The target is a YdhG-like domain-containing protein from unclassified Methanomassiliicoccales.

Target sequence, possibly a single domain: MDGKKVRMAKGPESVEEYLAALPVTVQEIVGELRAVIRSAAPDSKEIFRYRIPIFVHHGHLVGYAAYQDHYSLHLMSPELMRRFEDDLSAYGRTTATIHFSYDDPLPKDLIYRLVKARMAENEARE

Starting nanobody, numbered sequentially along the chain: QVQLVESGGGSAQPGGSLRLSCAVSGSGFDIRRAGWFRQAPGKQRELVARIDVLDGTANYADSVKGRFTISRDNGWNTVYLQSNSLKPEDSAVYYCNVNVEREGTYDYYVYWGQGTQVTVSS

Backbone model:
């Protein structure tokens, strides 16, 4: 039985359109995050889903998004958020998302380790 | 097409526990939100618990906070509701619900399971 449709407002339809709509300084900051993710997951594919860029490696891996007052890494794993709780203590976060201030340096080594751990979670799945 | 199949319902004593499961199948979609609703005879269907795919935030009805926990596997093939400290007023048909996105659209689609009965004796 078909699901009931709910219409949404239109916006960017690709990773390229999403990034191009961001302020240039935000594009640069998010570009650094994107580069770290790609270094950890060089064979991953980047798609546009949930109105944000999503990396795919044996399923959805991580996503990222920019907002007016912060940008985010969507880890999509509450278990890893708990396992890395000590490393994440300095950052705002939800159950599965880490918030970064535009004014702070990007913690590249931590992000690399988080993405590698997510890859292992996806690969262990049957 | 999205298919939802609930299981794990049944009878329980007050103070007991039940674990409800919702198997999600189909292709060409990505889950945005998943949840559990319930409906007792003569009452409107009410939200019990809902979880968001991206930030992992769970929301609960006040009547179940601290007793019920929504969770899922990493692949979102199954969504769970762990129902502890059950009370007679928890007796209802419990429905799994998902909101999905389909490739190539900005529209959400809402799907419901057929429901599973939970009965807590008095």
């Amino acid at each position: 039985m078909d699901g009931k449709k709910v219409r949404m407002a239109k916006g960017p339809e690709s990773v390229e359109e999403y990034l191009a709509a961001l302020p240039v300084t935000v594009q640069e900051i998010v570009g650094e995050l994107r580069a770290v993710i790609r270094s950890a997951a060089p064979d991953s594919k980047e798609i546009f889903r949930y109105r944000i860029p999503i990396f795919v490696h044996h399923g959805h891996l991580v996503g990222y998004a920019a907002y007016q007052d912060h940008y985010s890494l969507h880890l999509m794993s509450p278990e890893l958020m708990r396992r890395f709780e000590d490393d994440l203590s300095a950052y705002g976060r939800t159950t599965a998302t880490i918030h970064f201030s535009y004014d702070d340096p990007l913690p590249k080594d931590l992000i690399y380790r988080l993405v590698k751990a997510r890859m292992a979670e996806n690969e262990a799945r049957e | 097409q999205v298919q939802l199949v609930e299981s794990g319902g049944g009878s329980a004593q007050p103070g007991g526990s039940l674990r409800l499961s919702c198997a999600v199948s189909g292709s060409g979609f990505d889950i945005r939100r998943a949840g559990w609703f319930r409906q007792a005879p003569g009452k409107q269907r009410e939200l019990v618990a809902r979880i968001d795919v991206l930030d992992g935030t769970a929301n609960y009805a006040d009547s179940v906070k601290g007793r019920f926990t929504i969770s899922r596997d990493n692949g979102w093939n199954t969504v769970y509701l762990q129902s502890n400290s059950l009370k007679p007023e928890d007796s209802a048909v419990y429905y799994c619900n998902v909101n999905v996105e389909r490739e190539g659209t900005y529209d959400y689609y809402v799907y419901w399971g057929q429901g599973t009965q939970v009965t807590v004796s008095s």

All structures here are modelled, so every effect on binding is a prediction rather than a measurement.

The first mutant combines Y108R and V110N in CDR3, and computed binding goes up sharply. Both positions keep their backbone hydrogen bonds, 108 to target Val6 and 110 to target Lys4. Arg108 lies against target Met8, as the tyrosine did, and both new side chains touch Val6. Binder Glu101 also gains a salt bridge to target Arg49, while binder Tyr106 leaves target Pro12. The loop may simply sit better, though neither swap can be credited alone. This mutant becomes the baseline.

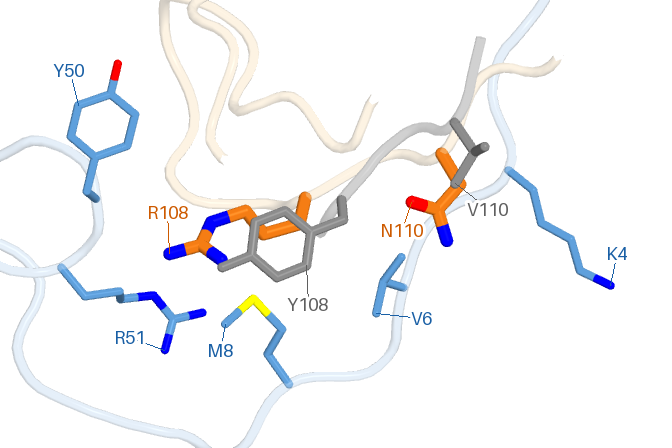
Y108R and V110N near target Lys4, Val6 and Met8, with old side chains gray, new ones orange and target residues blue. These views use one predicted model apiece and draw its polar contacts as dashes; the discussion ignores those that don't recur across predictions.

R102W with Y106F, also in CDR3, gives a large predicted loss. Trp102 preserves the arginine's backbone bond to target Arg49. Phe106 still rests on target Glu13 and Phe48, but has no hydroxyl to bond with the Glu13 backbone. Binder Arg108 and Asn110 also slip off target Val6, so the cost may be spread along the loop. The baseline stays.

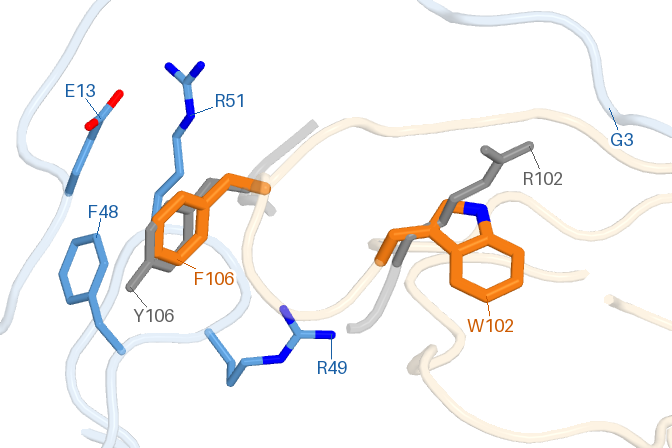
R102W and Y106F beside target Glu13, Phe48 and Arg49.

Pairing D30Y in CDR1 with V53K in CDR2 scores far below the baseline. Binder Asp30 had formed a salt bridge with target Arg49 and touched Tyr50 and His60, while binder Val53 only grazed target Tyr50. The mutant cannot be placed reliably, so its contacts cannot show which swap is responsible. Both are dropped.

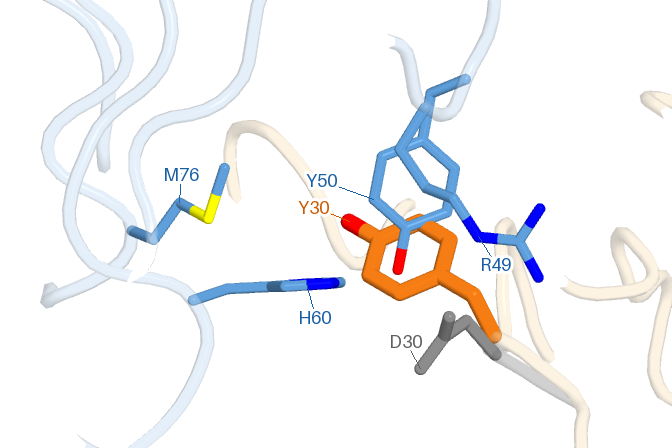
D30Y laid onto the earlier pose, near target Arg49, Tyr50 and His60.

With Y109D and Y111H in CDR3, the modelled interface deteriorates badly. The binder's tyrosines had covered the target's N-terminus, 109 at Lys4 and Lys5, and 111 from Met1 to Gly3. Asp109 retains only Lys5, and His111 finds no lasting contact. Broad rings seem to suit this extended stretch better than smaller polar groups, so the tyrosines remain.

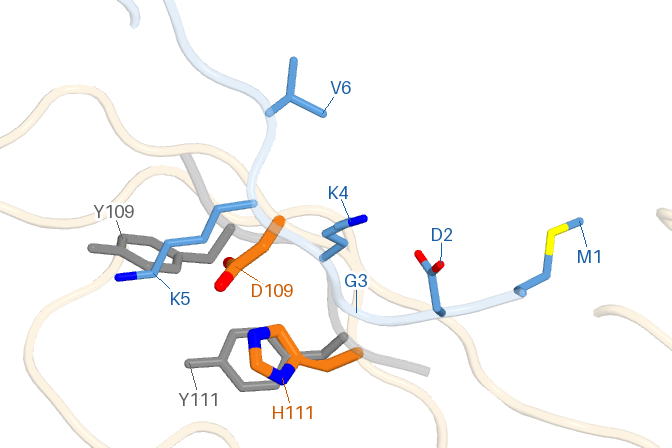
Y109D and Y111H along target Met1 to Val6.

Predicted binding is greatly reduced by R108S and N110F in CDR3. The backbone bonds to target Val6 and Lys4 survive, and Phe110 touches Val6 as the asparagine did. Ser108, however, is too short to lie against Val6 and Met8, and binder Glu101 loses its hold on target Arg49. Lost reach at 108 is a plausible cause, but the bulkier 110 may contribute. The baseline is kept.

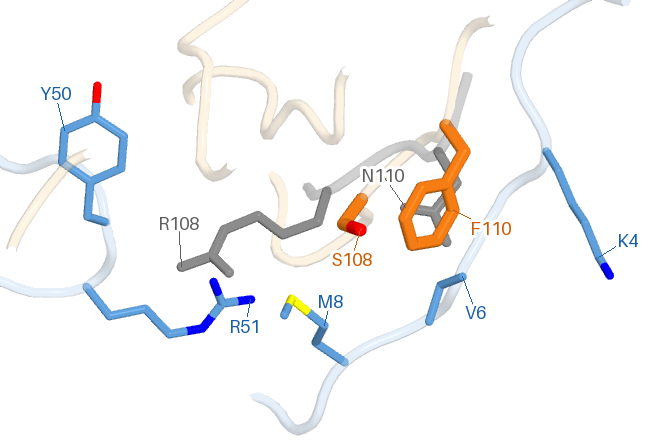
R108S and N110F with target Lys4, Val6 and Met8.

The CDR2 mutant with L54F and D55N brings a steep predicted loss. Binder Leu54 had nestled among target Tyr50, Ile52 and Met76, while binder Asp55 made backbone hydrogen bonds along target Thr94 to Ala96. No dependable binding mode emerges. A rigid ring may crowd the leucine's site, or the lost charge may matter. Neither swap is retained.

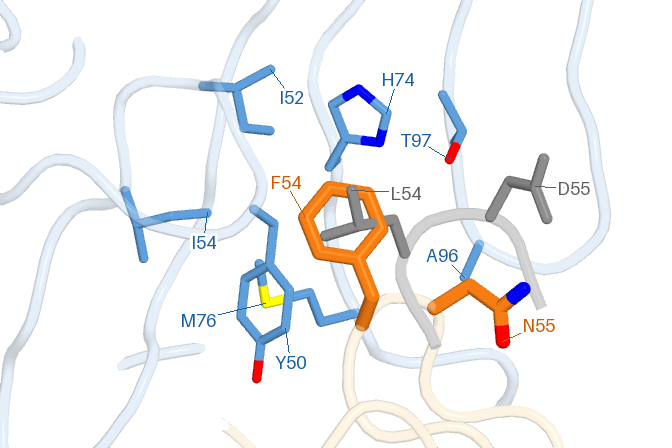
L54F and D55N among target Tyr50, Ile52, Met76 and Ala96.

D30Y returns in CDR1, now with G56E in CDR2, and the modelled interface improves. Tyr30 trades the salt bridge to target Arg49 for a hydrogen bond and lies against Arg49 and Tyr50. Where glycine hardly reached the target, Glu56 touches Pro78, Thr95 and Ala96, and neighbouring binder Asp55 gains a hydrogen bond to target Thr97.

The added contact apparently outweighs the loss of binder Glu101's salt bridge to target Arg49 and the approach of binder Arg108 to the similarly charged target Arg51. Since Tyr30 is tolerated here, V53K becomes the likelier cause of the earlier loss, although Glu56 could be compensating. Both swaps enter the baseline.

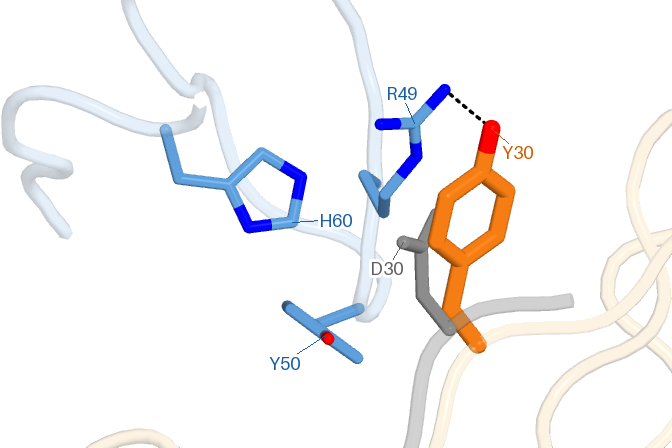
D30Y beside target Arg49, Tyr50 and His60.

Computed binding goes down steeply with Y30K in CDR1 and Y106I in CDR3, and the baseline stands. The mutant has no trustworthy placement. It gives up binder Tyr30's contacts with target Arg49 and Tyr50, and binder Tyr106's with target Glu13 and Phe48. Lysine would also bring positive charge near Arg49, a possible source of repulsion.

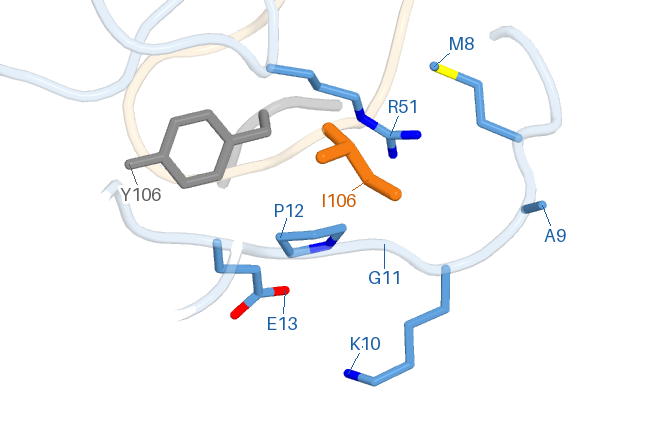
Y106I laid onto the earlier pose, near target Met8 to Glu13 and Arg51.

D55L in CDR2 with Y111L in CDR3 scores far lower and is set aside. Its position on the target is uncertain. Leucine at 55 cannot reproduce the aspartate's side-chain hydrogen bonding beside target Thr97, and at 111 it offers less surface than the ring that covered target Asp2 and Gly3. Either could matter.

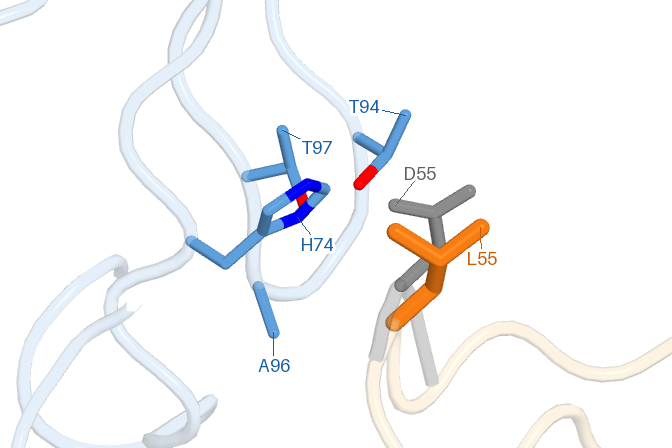
D55L laid onto the earlier pose, near target Thr94, Ala96 and Thr97.

A large predicted loss follows D55T in CDR2 and E101L in CDR3, leaving the baseline as it is. The model cannot settle on a complex. Threonine is polar but branched and uncharged, so it may fit poorly along target Thr94 to Thr97. Leucine removes the binder carboxylate that bonded to the backbone of target Tyr50.

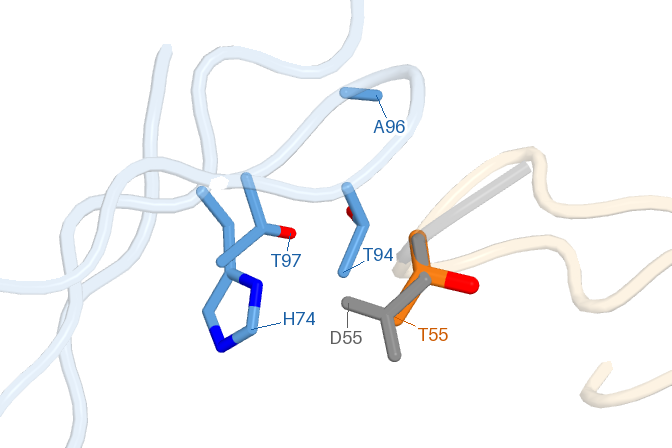
D55T laid onto the earlier pose, near target His74, Thr94 and Thr97.

I31Y in CDR1 and Y111D in CDR3 reduce predicted binding severely. Binder Ile31 had a backbone bond to target Tyr50, which Tyr31 merely brushes. Asp111 no longer holds target Asp2 and Gly3, perhaps because it is small and shares the charge of Asp2. The whole nanobody shifts, pulling its Arg32 from target Tyr50 and its Asp55 from target Thr97. Both swaps are discarded.

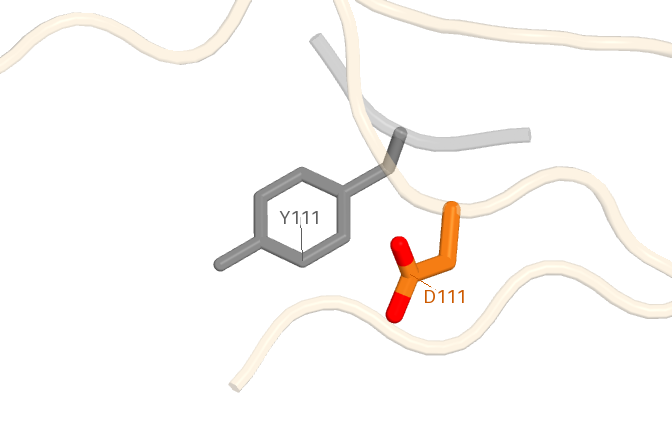
Y111D with the old binder laid onto the new pose and no target residue close enough to draw.

For L54Y in CDR2 with Y109T in CDR3, computed binding drops heavily, so the baseline holds. No reliable pose is found. Tyrosine may be too large for the leucine's place among target Tyr50, Ile52, His74 and Met76, while threonine would cover less of target Gly3 to Lys5 than the ring it replaces.

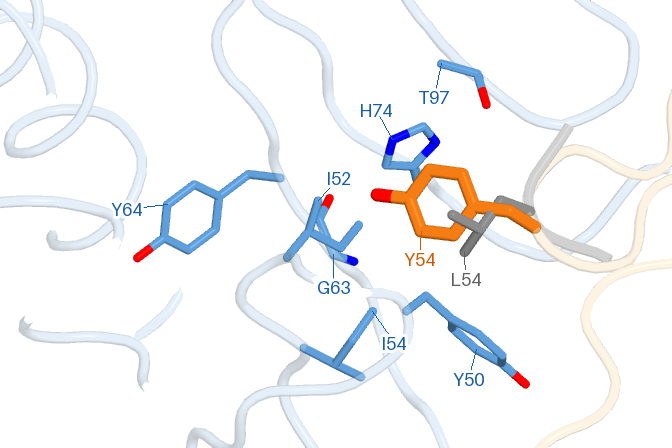
L54Y laid onto the earlier pose, near target Tyr50, Ile52 and His74.

Y30R in CDR1 plus D55Y in CDR2 falls far below the baseline and is not kept. With the docking unresolved, the reasons are only inferences. Binder Arg30 would face the positive charge of target Arg49, and a bulky ring at 55 could disturb the close backbone pairing near target Thr94 and Ala96.

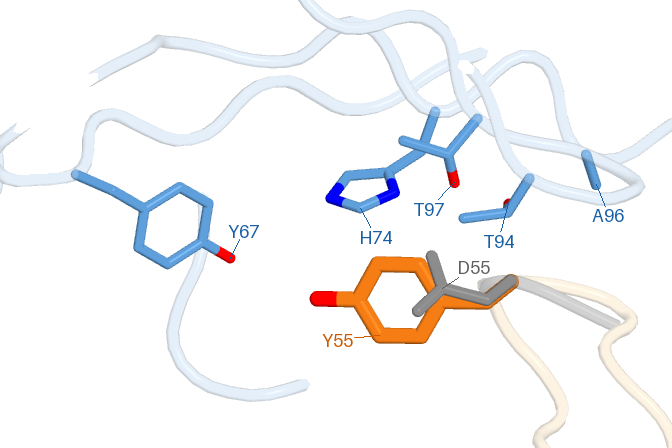
D55Y laid onto the earlier pose, near target Tyr67, Thr94 and Thr97.

The modelled interface deteriorates greatly with Y30I in CDR1 and L54E in CDR2, and neither is adopted. No convincing arrangement emerges. Isoleucine lacks the hydroxyl that binder Tyr30 offers target Arg49, and glutamate would put a charge against the nonpolar target Ile52 and Met76, where shedding its water is probably costly.

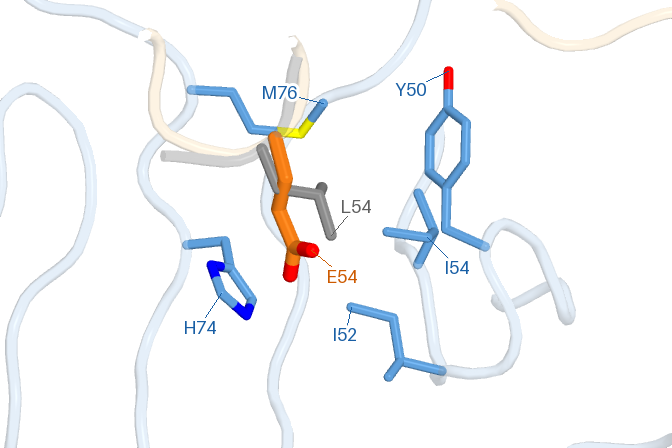
L54E laid onto the earlier pose, near target Tyr50, Ile52 and Met76.

Y30L in CDR1 with Y109W in CDR3 produces another large predicted loss, and the baseline is unchanged. The binding geometry is again uncertain. Leucine has no polar group for target Arg49. Tryptophan keeps a ring for target Gly3 to Lys5 but may be the wrong shape, and the two effects cannot be separated.

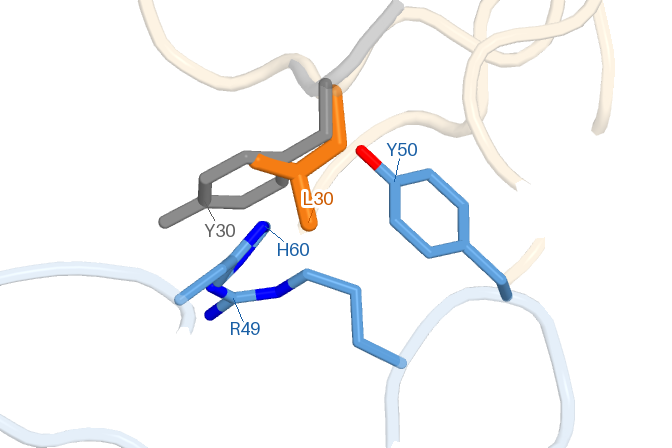
Y30L laid onto the earlier pose, near target Arg49, Tyr50 and His60.

D55E in CDR2 and N110A in CDR3 score far below the baseline, which is retained. Glu55 keeps the backbone bonds to target Thr94 and Ala96 but loses the hydrogen bond to Thr97, perhaps because its carboxylate reaches too far. Ala110 keeps the backbone bond to target Lys4. So small a change in contacts does not fully explain the loss.

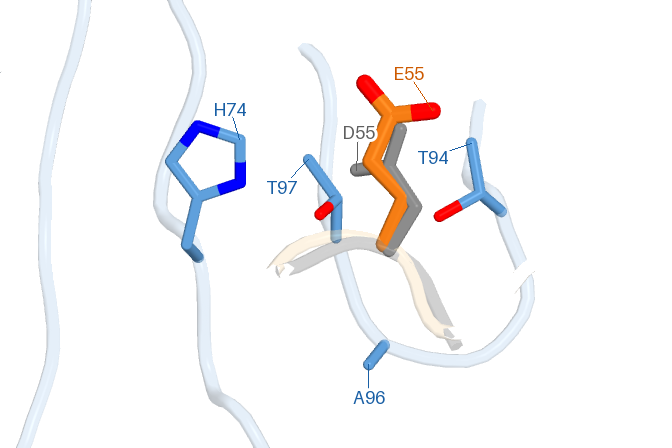
D55E beside target His74, Thr94, Ala96 and Thr97.

The best design carries D30Y, G56E, Y108R and V110N. Its predicted binding is far above that of the start, with moderate confidence in the modelled interface.

Final sequence: QVQLVESGGGSAQPGGSLRLSCAVSGSGFYIRRAGWFRQAPGKQRELVARIDVLDETANYADSVKGRFTISRDNGWNTVYLQSNSLKPEDSAVYYCNVNVEREGTYDRYNYWGQGTQVTVSS

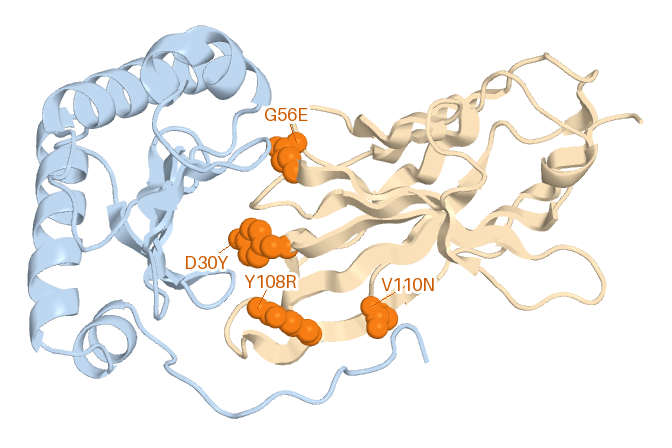
The final complex, with the target pale blue, the binder pale orange and side chains that differ from the start as orange spheres.

The predictions favor a binder that holds three parts of this target, although paired swaps leave each individual preference tentative. Around target Arg49 and Tyr50, they favor a hydrogen-bonding side chain at binder position 30, tyrosine in the best design, supported by Ile31, Arg32 and Glu101. In CDR2, they favor a medium-sized aliphatic Leu54 against target Ile52 and Met76, a short acidic Asp55 along target Thr94 to Thr97, and Glu56 reaching target Pro78.

Along the target's N-terminal stretch, the favored CDR3 pairs its backbone through Arg108 and Asn110, with a long side chain at 108 to reach target Met8. Binder Asp107 meets the charge of target Lys5, and tyrosines at 106, 109 and 111 supply broad surfaces, the first also bonding to the target Glu13 backbone. The predictions argue against positive or purely aliphatic residues at binder position 30, rings or acidic groups at 54, replacing Asp55, and shrinking the CDR3 side chains that lie along the target.